The target was the ATP synthase epsilon chain of Mycobacterium tuberculosis: AELNVEIVAVDRNIWSGTAKFLFTRTTVGEIGILPRHIPLVAQLVDDAMVRVEREGEKDLRIAVDGGFLSVTEEGVSILAESAEFESEIDEAAAKQDSESDDPRIAARGRARLRAVGAID

The starting binder was an antibody Fv: VH: EVQLVQSGAEVKKPGSSVKVSCKASGGIFIFDIFSWVRQAPGQGLEWMGGIFPVFGKLNYAQKFQGRVTITADESTSTAYMELSSLRSEDTAVYYCAREDLFSPHSRGGMHSWGQGTLVTVSS VL: NFMLTQPHSVSESPGKTVTISCTRSSGSSGPLTVYWYQQRPGSAPTTVIYRNDKRPSGVPDRFSGSIDSSSNSASLTISGLKTEDEADYYCQSLDSKEIDIVFGGGTKLTVL

A model of the two together, with the target as the first chain:
């Protein structure tokens, strides 16, 4: 069985594909989504990272700013204010951002560090 | 299922303002982008601006900056567009359109359009 | 800050194939993502292609879309033309950094 995944950002940066598993953090806890998961809608934490585990491929890791998760019988969707894939992330810039006095910038920095594996 | 119902046609004098409403049903109002697009007689589609309620994002096309105000009321699931300092060239059909970025089968683009509101500006 | 250019009109006979082009102005960079709308006289537009090449439910498979990165353009192709396909067609893309939308000028398709 496969999980259909759609990740869409406000700038319409979109990823669509299939996965074995999706993992992220919501405001009420960490959550893992397998195929045929029960329906839900949840808000992601301000500094969320989404991990998509795919059959025969490297895990996809996405830093998500301002995100929502929706699960239905047909799959899982992520709507984000912005999304940035691990491969696009400058870790040094993310580190600098994570130390910002601006809470939004700091949260985005932490999400990006999580996506590259620099923090948990 | 998903519908956008706009307020009725209006006839306005130059220099006045018009406010068009767009009532949405279906889906979850705050997760959609609502755009206002106008079409003058015999002309093409012209984007005026849009609002994304869940993220509080609001942008206007440069041409309309300063004359257009777009708002959204979650409690009534209604988007509004107000155009001030009307001129005869503002005579057009004004559409609201809805882009659903947040659904299991998100299609993107403006997948739902209101019926259009004719605004006639006559001297 | 870019423009999308479409031919003003195209025509073709029933049963044939027509292609409508949509070219993004030179100097623009970044991925081109294009949507196509059909508008019949007196009606609101409806989507026929989204995200370059995908069809909404209910749109016949004779409608197809494509992107040509080398020419910075998109195409809407309608095969097996029918008289009910006679309409105006608009391409649309996004400003890269915002929720802003850019429309092409529109193409009138005549089926004769």
């Amino acid at each position: 069985a496969e999980l259909n995944v759609e990740i869409v950002a406000v700038d319409r940066n979109i990823w669509s594909g299939t996965a074995k598993f999706l993992f992220t953090r919501t405001t009420v806890g960490e959550i893992g989504i397998l195929p045929r998961h029960i329906p839900l809608v949840a808000q992601l934490v301000d500094d969320a990272m989404v991990r998509v585990e795919r059959e025969g491929e490297k895990d996809l890791r996405i830093a998500v700013d301002g995100g929502f998760l929706s699960v239905t019988e047909e799959g899982v969707s992520i709507l984000a204010e912005s999304a940035e894939f691990e491969s696009e992330i400058d870790e040094a810039a993310a580190k600098q951002d994570s130390e910002s006095d601006d809470p939004r910038i700091a949260a985005r920095g932490r999400a990006r560090l999580r996506a590259v594996g620099a923090i948990d | 299922e998903v519908q956008l119902v706009q307020s009725g046609a209006e006839v306005k004098k130059p220099g006045s303002s018009v406010k068009v409403s767009c009532k949405a049903s279906g889906g979850i109002f705050i997760f959609d982008i609502f755009s206002w697009v106008r079409q003058a007689p015999g002309q093409g589609l012209e984007w005026m601006g849009g609002i994304f309620p869940v993220f509080g994002k609001l942008n206007y096309a440069q041409k309309f900056q300063g004359r257009v105000t777009i708002t959204a009321d979650e409690s009534t699931s209604t988007a509004y567009m107000e155009l001030s300092s009307l001129r005869s060239e503002d005579t057009a059909v004004y559409y609201c359109a809805r882009e659903d970025l947040f659904s299991p089968h998100s299609r993107g683009g403006m997948h739902s359009w209101g019926q259009g509101t004719l605004v006639t500006v006559s001297s | 800050n870019f423009m999308l250019t479409q031919p003003h009109s195209v025509s073709e006979s029933p049963g044939k194939t027509v292609t409508i082009s949509c070219t993004r102005s030179s100097g623009s960079s970044g991925p081109l993502t294009v949507y196509w709308y059909q508008q019949r006289p007196g009606s609101a537009p409806t989507t026929v292609i989204y995200r370059n090449d995908k069809r909404p439910s209910g749109v016949p498979d004779r409608f197809s879309g494509s992107i040509d990165s080398s020419s910075n353009s998109a195409s809407l192709t309608i095969s097996g033309l029918k008289t009910e396909d006679e309409a105006d067609y608009y391409c649309q893309s996004l400003d890269s950094k915002e929720i802003d939308i850019v429309f092409g000028g529109g193409t009138k398709l005549t089926v004769l």

The site consisted mostly of β-strands. Below, H: and L: mark the binder's heavy and light chains, each numbered sequentially, and target residues carry no prefix. A hydrophobic patch around Val8, Val10, Phe68 and Leu79 was covered by H:Phe31 of CDR-H1, H:Phe52, H:Val54 and H:Phe55 of CDR-H2, and H:Leu101 and H:Phe102 of CDR-H3. Around it, salt bridges joined H:Lys57 to Glu81, H:Glu99 to Arg12 and L:Arg51 to Glu6.

All structures and binding changes were computed predictions rather than measurements. Each variant was made from the best design so far, termed the parent, which was replaced only when predicted binding improved.

The variant H:Ile33→Trp/H:Leu101→Tyr/H:Phe102→Leu had much weaker predicted binding than the starting design. In the parent, H:Ile33 grazed Arg12, H:Leu101 lay against Val8, Arg12 and Leu79, and H:Phe102 spanned the strands bearing Phe68 and Leu79. The variant could not be placed reliably on the target, so crowding by the larger aromatics remained a conjecture.

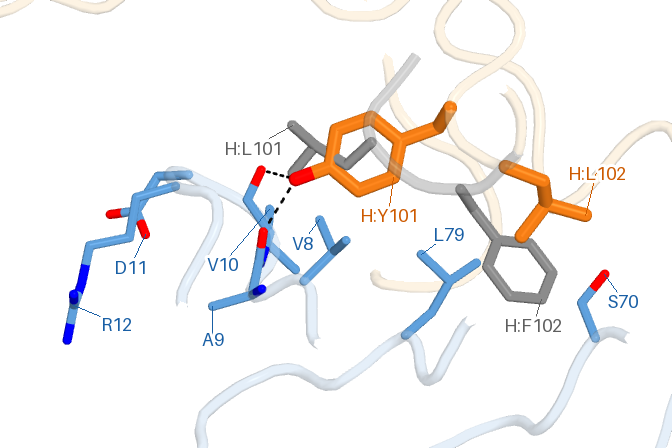
H:Phe102→Leu and H:Leu101→Tyr near Val8, Arg12, Ser70 and Leu79, with old side chains gray, new ones orange and target residues blue. Throughout, dashed lines are the polar contacts of just the one model drawn; the text counts only contacts that most of the models share.

With H:Ser103→Gly/L:Glu98→His, predicted binding was reduced. The backbone hydrogen bond from H:Ser103 to Ser77 disappeared, and L:His98 found no stable partner where the glutamate had brushed Arg12. The H:Glu99 salt bridge to Arg12 was also lost, and new contacts from H:Arg107 to Asn13 and Ser16 apparently did not compensate.

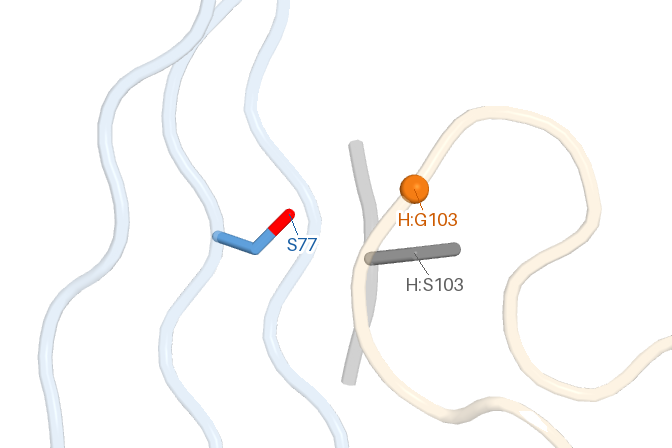
H:Ser103→Gly beside Ser77 of the target.

H:Phe102→Leu/H:Ser103→Gly/H:Pro104→Leu/L:Asp95→Gly weakened the modelled interaction. The binder shifted, and H:Leu102 retained only Ser70 from the phenylalanine's broad footprint. H:Gly103 lacked the bond to Ser77, H:Leu104 kept Glu74 but not Thr72, and L:Gly95, like the aspartate, made no lasting contact. Together, the mutations seemed to have loosened CDR-H3 from the strands.

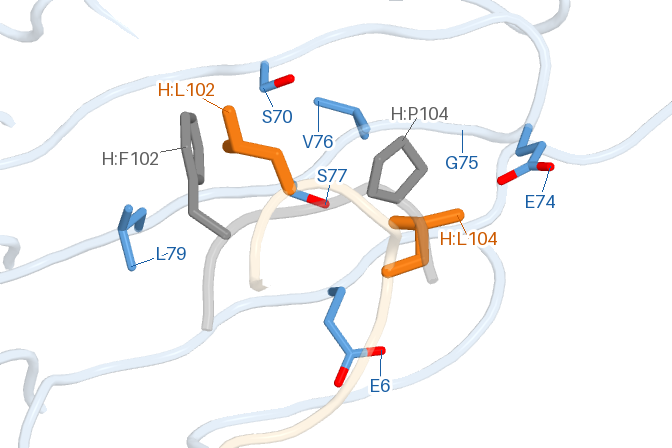
H:Phe102→Leu and H:Pro104→Leu with Ser70, Glu74, Ser77 and Leu79.

After H:His105→Pro/L:Glu98→His, predicted binding was essentially unchanged. Proline still rested against Glu74 but could not donate the histidine's hydrogen bond, and L:His98 did not engage the target. New packing of H:Pro104 against Val76 and Ser77, and of H:Phe102 against Val41, may have offset the losses. The parent was retained.

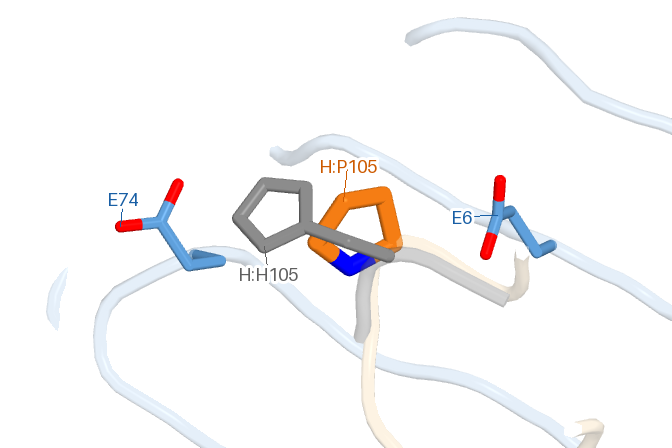
H:His105→Pro with Glu6 and Glu74.

The pairing H:His105→Pro/L:Lys97→Ser gave weaker predicted binding. Here the binder moved, leaving the proline out of contact with Glu74, while L:Ser97 only skimmed Val10. CDR-H3 gained contacts with Glu6, but H:Phe55 left Leu79 and the H:Lys57 salt bridge to Glu81 broke, suggesting that the movement came at the expense of CDR-H2.

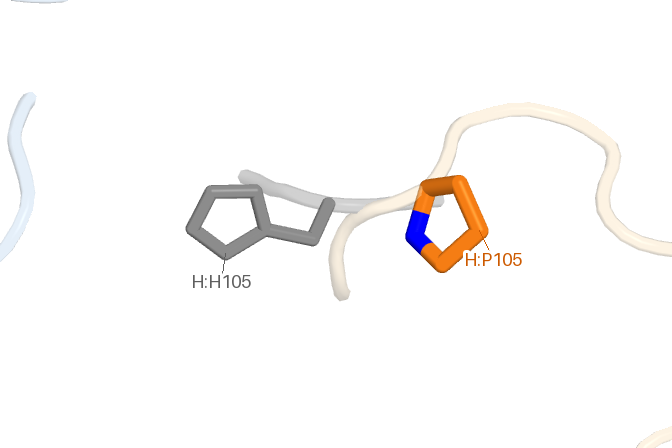
H:His105→Pro, with the parent superimposed on the variant's pose.

Predicted binding fell sharply with H:Phe102→Leu/H:Gly108→Ile. The leucine reached Ser70 and Leu79 but no longer Phe68, Leu69, Ser77 or Ile78, and neither glycine nor isoleucine at H:108 held a target contact. The salt bridges to Glu81 and Arg12 were lost as well, so the cost probably extended beyond the mutated side chains.

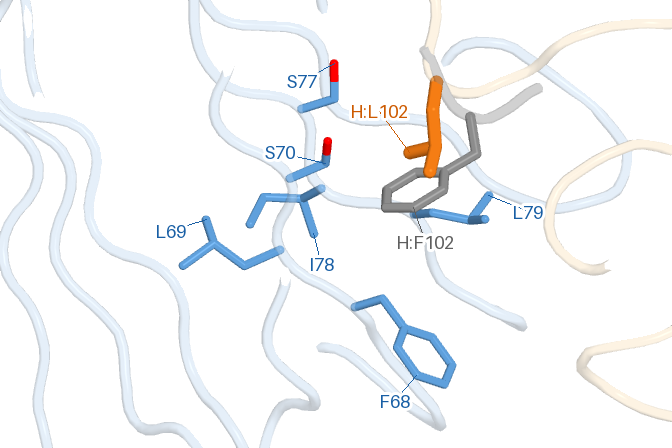
H:Phe102→Leu among Phe68, Ser70, Ser77 and Leu79.

For H:Glu99→Tyr/H:His105→Tyr/L:Arg51→Tyr/L:Ile99→Gln, the modelled interaction was far weaker. The mutations removed the charges that had paired with Arg12 and Glu6, the histidine bonded to Glu74, and an isoleucine lightly touching Val10 and Arg12. Lost charge complementarity was a plausible cause, although no dependable structure was obtained to test it.

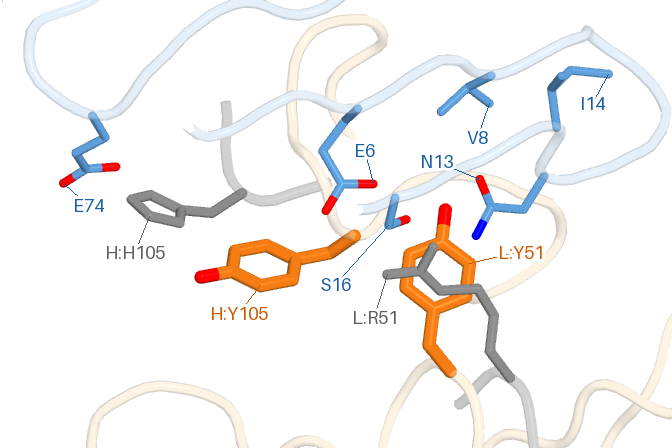
L:Arg51→Tyr and H:His105→Tyr with Glu6, Ile14, Ser16 and Glu74.

H:Glu99→Met/H:His105→Pro/L:Leu94→His/L:Glu98→Asn reduced predicted binding. L:Asn98 formed hydrogen bonds to the backbone of Ala9 and Val10, and H:Pro105 lay against Asn4, Val5 and Glu6 instead of Glu74. However, H:Met99 and L:His94 gave up their predecessors' contacts with Arg12, and H:Lys57 separated from Glu81. These losses appeared to outweigh the new bonds.

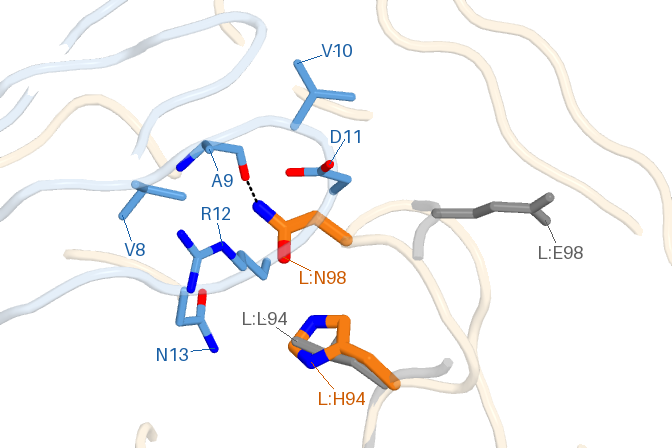
L:Glu98→Asn and L:Leu94→His near Ala9, Val10, Arg12 and Asn13, with the parent overlaid on the new pose.

Introducing H:Phe102→Asn/L:Leu94→Met made predicted binding much weaker. Asparagine offered a hydrogen bond to Ser70 in place of the ring's extensive packing, methionine lost the contact with Arg12, and the binder changed position. A small polar side chain was probably a poor cover for Phe68 and Leu79, though its effect was not isolated.

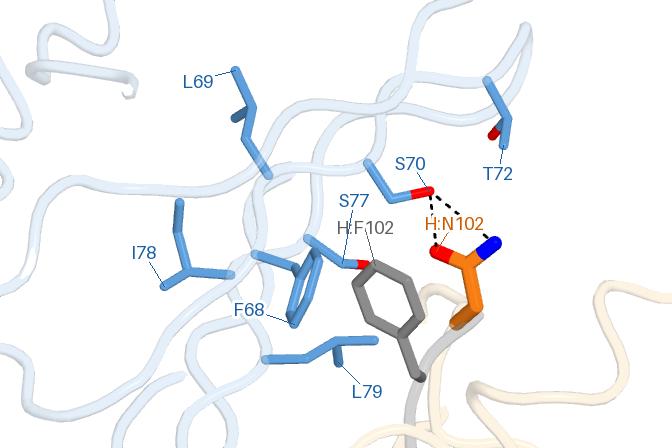
H:Phe102→Asn with Phe68, Ser70 and Leu79.

H:Leu101→Phe/L:Tyr35→Glu greatly weakened the modelled interaction. The phenylalanine kept Val8 and Leu79 but exchanged Arg12 for Ser77 and Ile78, while L:Glu35 formed a new salt bridge with Arg12. In the shifted complex, H:Phe102 lost Phe68 and Leu69, and the bridge to Glu81 broke. The added ring may have displaced its neighbour.

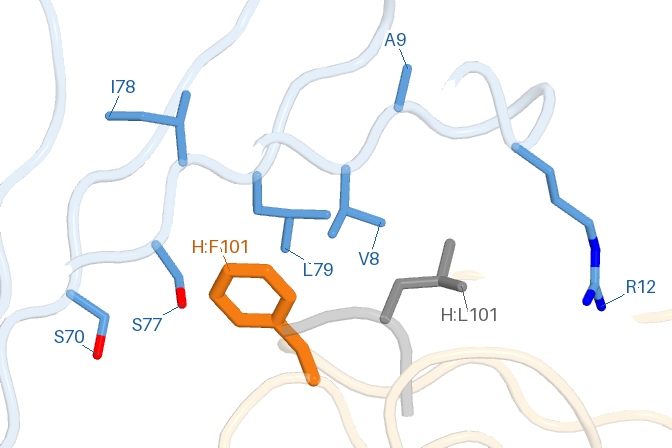
H:Leu101→Phe with Val8, Arg12, Ser77 and Leu79.

With L:Lys97→Ser/L:Glu98→His, predicted binding improved slightly, and the variant became the parent. These CDR-L3 positions had scarcely engaged the target. Now L:Ser97 met Asp11, while L:His98 packed against Val8, Val10 and Arg12 and hydrogen-bonded to Asn13 and, backbone to backbone, to Val10. Loss of the H:Glu99 and L:Leu94 contacts with Arg12 may have limited the gain. Neither mutation had made these contacts in earlier combinations, which suggested a dependence on context.

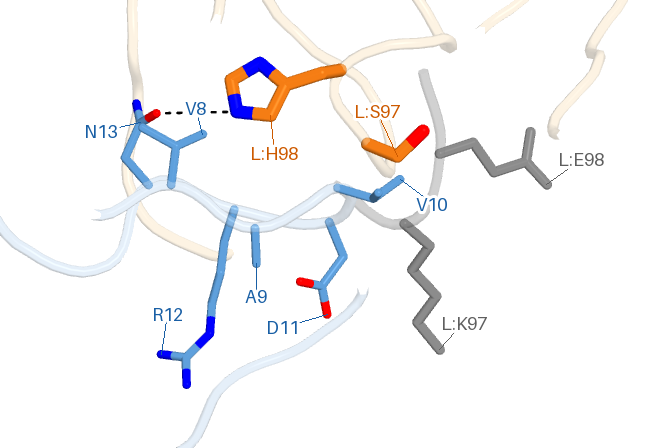
L:Glu98→His and L:Lys97→Ser along Val8 to Asn13, with the previous binder overlaid on the new pose.

H:His105→Pro/H:Gly108→Ile made the modelled interaction slightly stronger and was carried forward. In this parent H:His105 no longer held Glu74, so proline had no hydrogen bond to forfeit and restored packing there. H:Ile108 made no persistent contact, but H:Pro104 gained Ser70, Val76 and a backbone hydrogen bond to Thr72. Consecutive prolines may have stiffened the loop in a suitable shape.

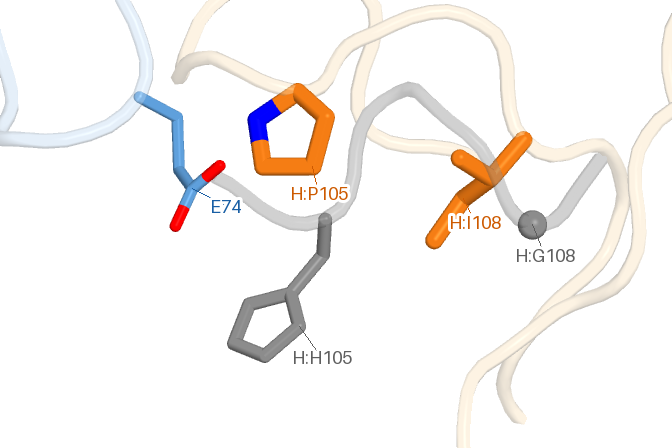
H:His105→Pro and H:Gly108→Ile with Glu74, the previous binder being superimposed on the new pose.

H:Phe102→Leu/L:Ser96→Gly left predicted binding about the same and was not kept. Leucine gave up Val41 and Leu69 but preserved packing on Phe68, Ser70 and Leu79, along with the backbone bond to Ser77. Position L:96 stayed marginal to Asp11. An aliphatic residue therefore seemed adequate at H:102, provided that it still reached the centre of the patch.

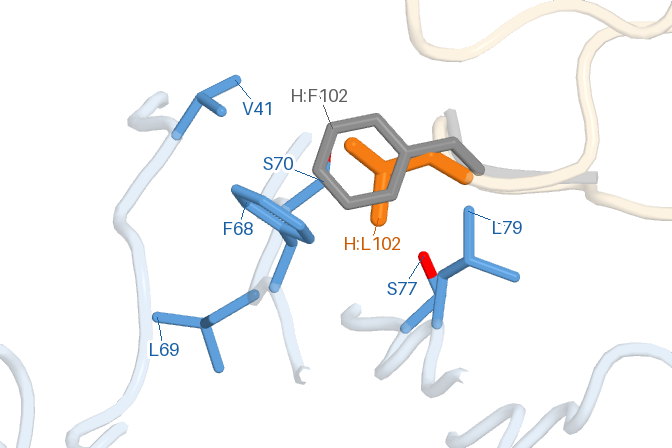
H:Phe102→Leu with Val41, Phe68, Ser70 and Leu79.

The variant H:Phe55→His/H:Leu101→Met showed a large reduction in predicted binding. Histidine bonded to the backbone of Glu81 but lost Val10 and Phe68, and methionine contacted Val8 and Arg12 instead of Leu79. H:Phe52 also left Val10, H:Val54 left Phe68, and the Glu81 salt bridge broke. The more polar ring may have unsettled CDR-H2 as a whole.

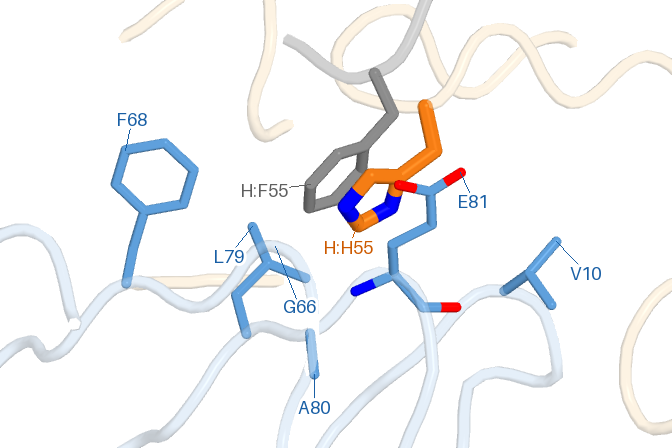
H:Phe55→His with Val10, Phe68, Leu79 and Glu81.

Predicted binding was far weaker for H:Phe31→Asn/H:Phe102→Leu. Both phenylalanines had rested on Phe68, and no trustworthy arrangement of the new complex emerged. Since leucine at H:102 had been tolerated in the same parent, suspicion fell on the polar asparagine, or on removing both rings together.

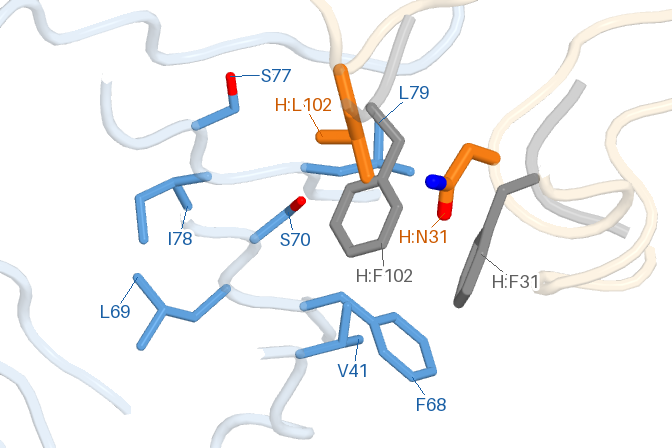
H:Phe102→Leu and H:Phe31→Asn with Val41, Phe68 and Leu79.

H:Glu99→Lys/H:Phe102→Leu/H:His111→Thr/L:Asp95→Gly strengthened the modelled interaction and supplied the new parent. Only H:Leu102 among the mutated residues held the target, keeping Phe68, Ser70, Leu79 and the bond to Ser77, and trading Val41 and Leu69 for packing on Ser77 and Ile78. Nearby, H:Phe31 regained Leu79 and H:Ser103 bonded to Ser70. A less negative binder may have suited this acid-rimmed site, but the contacts did not establish which mutation was responsible.

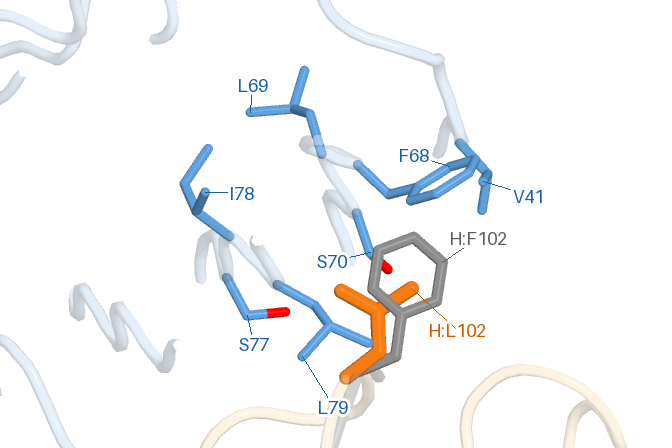
H:Phe102→Leu with Phe68, Ser70, Ser77, Ile78 and Leu79.

After H:Phe55→Asn/L:His98→Val, predicted binding was greatly reduced. Asparagine only brushed Glu81, abandoning the ring's packing on Val10, Phe68, Leu79 and Ala80, and the H:Lys57 salt bridge was lost. Valine kept the backbone bond to Val10 but not the histidine's contacts with Val8, Arg12 and Asn13. Either mutation could have contributed.

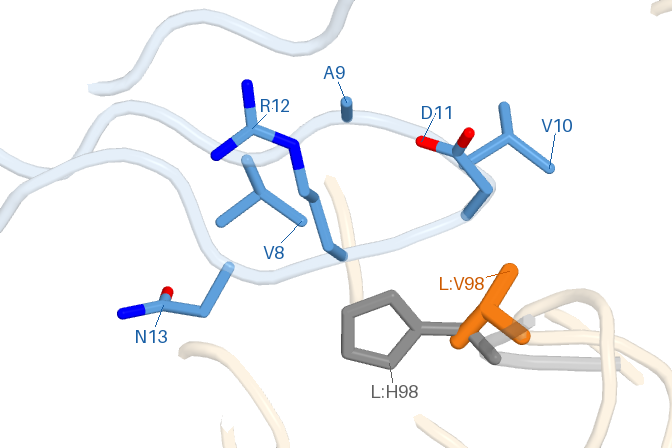
L:His98→Val with Val8, Val10, Arg12 and Asn13.

The modelled interaction became much weaker with H:Leu102→Phe/H:Pro104→Leu/H:Ser106→Gly/L:His98→Ile. The restored phenylalanine covered the patch but lacked the backbone bond to Ser77. H:Leu104 lost the proline's hold on Thr72 and Glu74, and H:Gly106 bonded to Glu6 in place of the serine's hydrogen bonds to Glu74. L:Ile98, like valine, held only Val10. Hydrophobic coverage alone was apparently insufficient without the surrounding contacts.

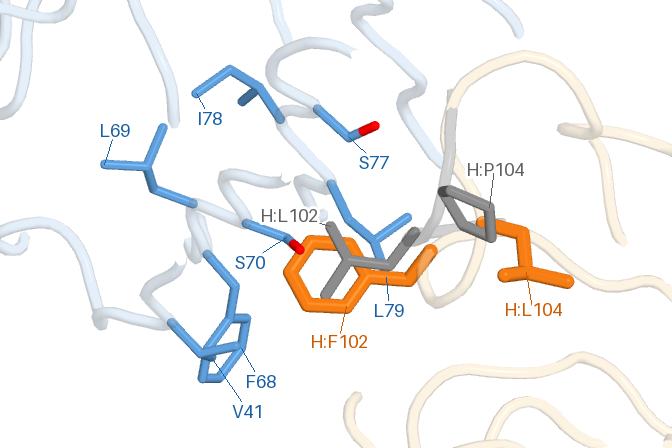
H:Leu102→Phe and H:Pro104→Leu with Phe68, Ser70, Ser77 and Leu79.

H:Asp100→Asn/H:Ser103→Gly/H:Met110→Gln gave slightly stronger predicted binding and was adopted. Glycine surrendered the serine's hydrogen bond to Ser70 and took over the backbone bond to Ser77 from H:Leu102. Positions H:100 and H:110 had no stable target contact before or after. New packing of H:Leu101 on Val8, H:Pro105 on Asn4 and H:Ile108 on Ser77 suggested that the loop had settled more closely.

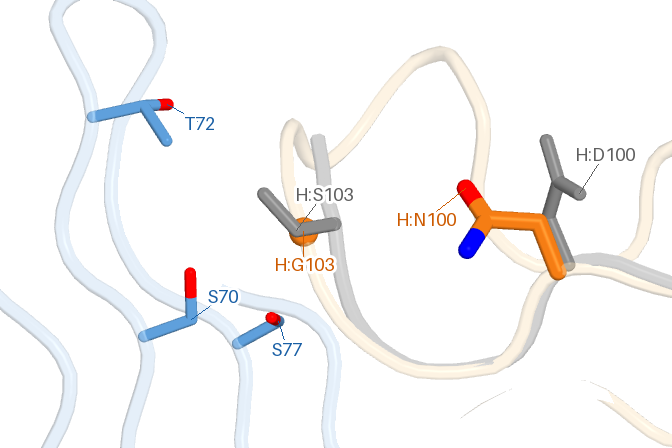
H:Ser103→Gly and H:Asp100→Asn with Ser70, Thr72 and Ser77.

This variant was the best overall, with a confidently modelled interface and much stronger predicted binding than the starting design: VH: EVQLVQSGAEVKKPGSSVKVSCKASGGIFIFDIFSWVRQAPGQGLEWMGGIFPVFGKLNYAQKFQGRVTITADESTSTAYMELSSLRSEDTAVYYCARKNLLGPPSRIGQTSWGQGTLVTVSS VL: NFMLTQPHSVSESPGKTVTISCTRSSGSSGPLTVYWYQQRPGSAPTTVIYRNDKRPSGVPDRFSGSIDSSSNSASLTISGLKTEDEADYYCQSLGSSHIDIVFGGGTKLTVL

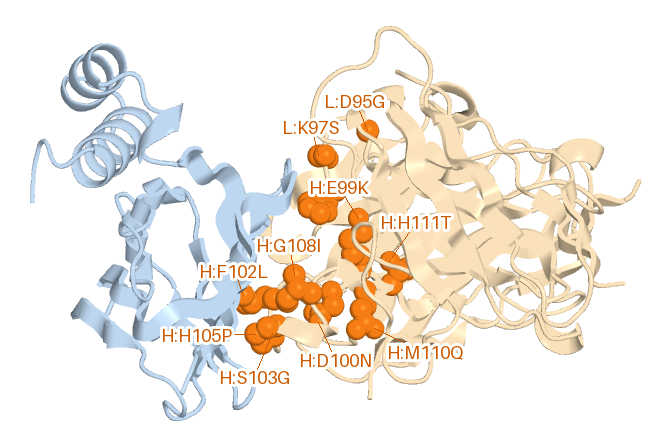
The final complex, with the target pale blue, the binder pale orange and side chains that differ from the start as orange spheres.

Taken together, the predictions favored a binder that covered Val8, Val10, Phe68 and Leu79 with nonpolar side chains: phenylalanines at H:31, H:52 and H:55, valine at H:54, leucine at H:101 and, depending on the surrounding loop, leucine or phenylalanine at H:102. At the rim, they favored basic residues at H:57 and L:51 opposite Glu81 and Glu6. Although H:Lys57 was never mutated, every variant seen to lose its salt bridge had weaker predicted binding. The preferred CDR-H3 offered a backbone hydrogen bond to Ser77 and presented H:Pro104, H:Pro105 and H:Ser106 to Glu74, while in CDR-L3, L:His98 beside a small L:Ser97 both packed and hydrogen-bonded along the segment from Val8 to Asn13. The salt bridge to Arg12 was dispensable.

The changes to avoid, all inferred from combined mutations, were polar residues at H:31, H:55 or H:102, aromatics at H:101, leucine at H:104 and β-branched aliphatics at L:98. In the models, a new hydrogen bond or salt bridge generally did not repay uncovering the hydrophobic patch or pulling CDR-H2 away from Glu81.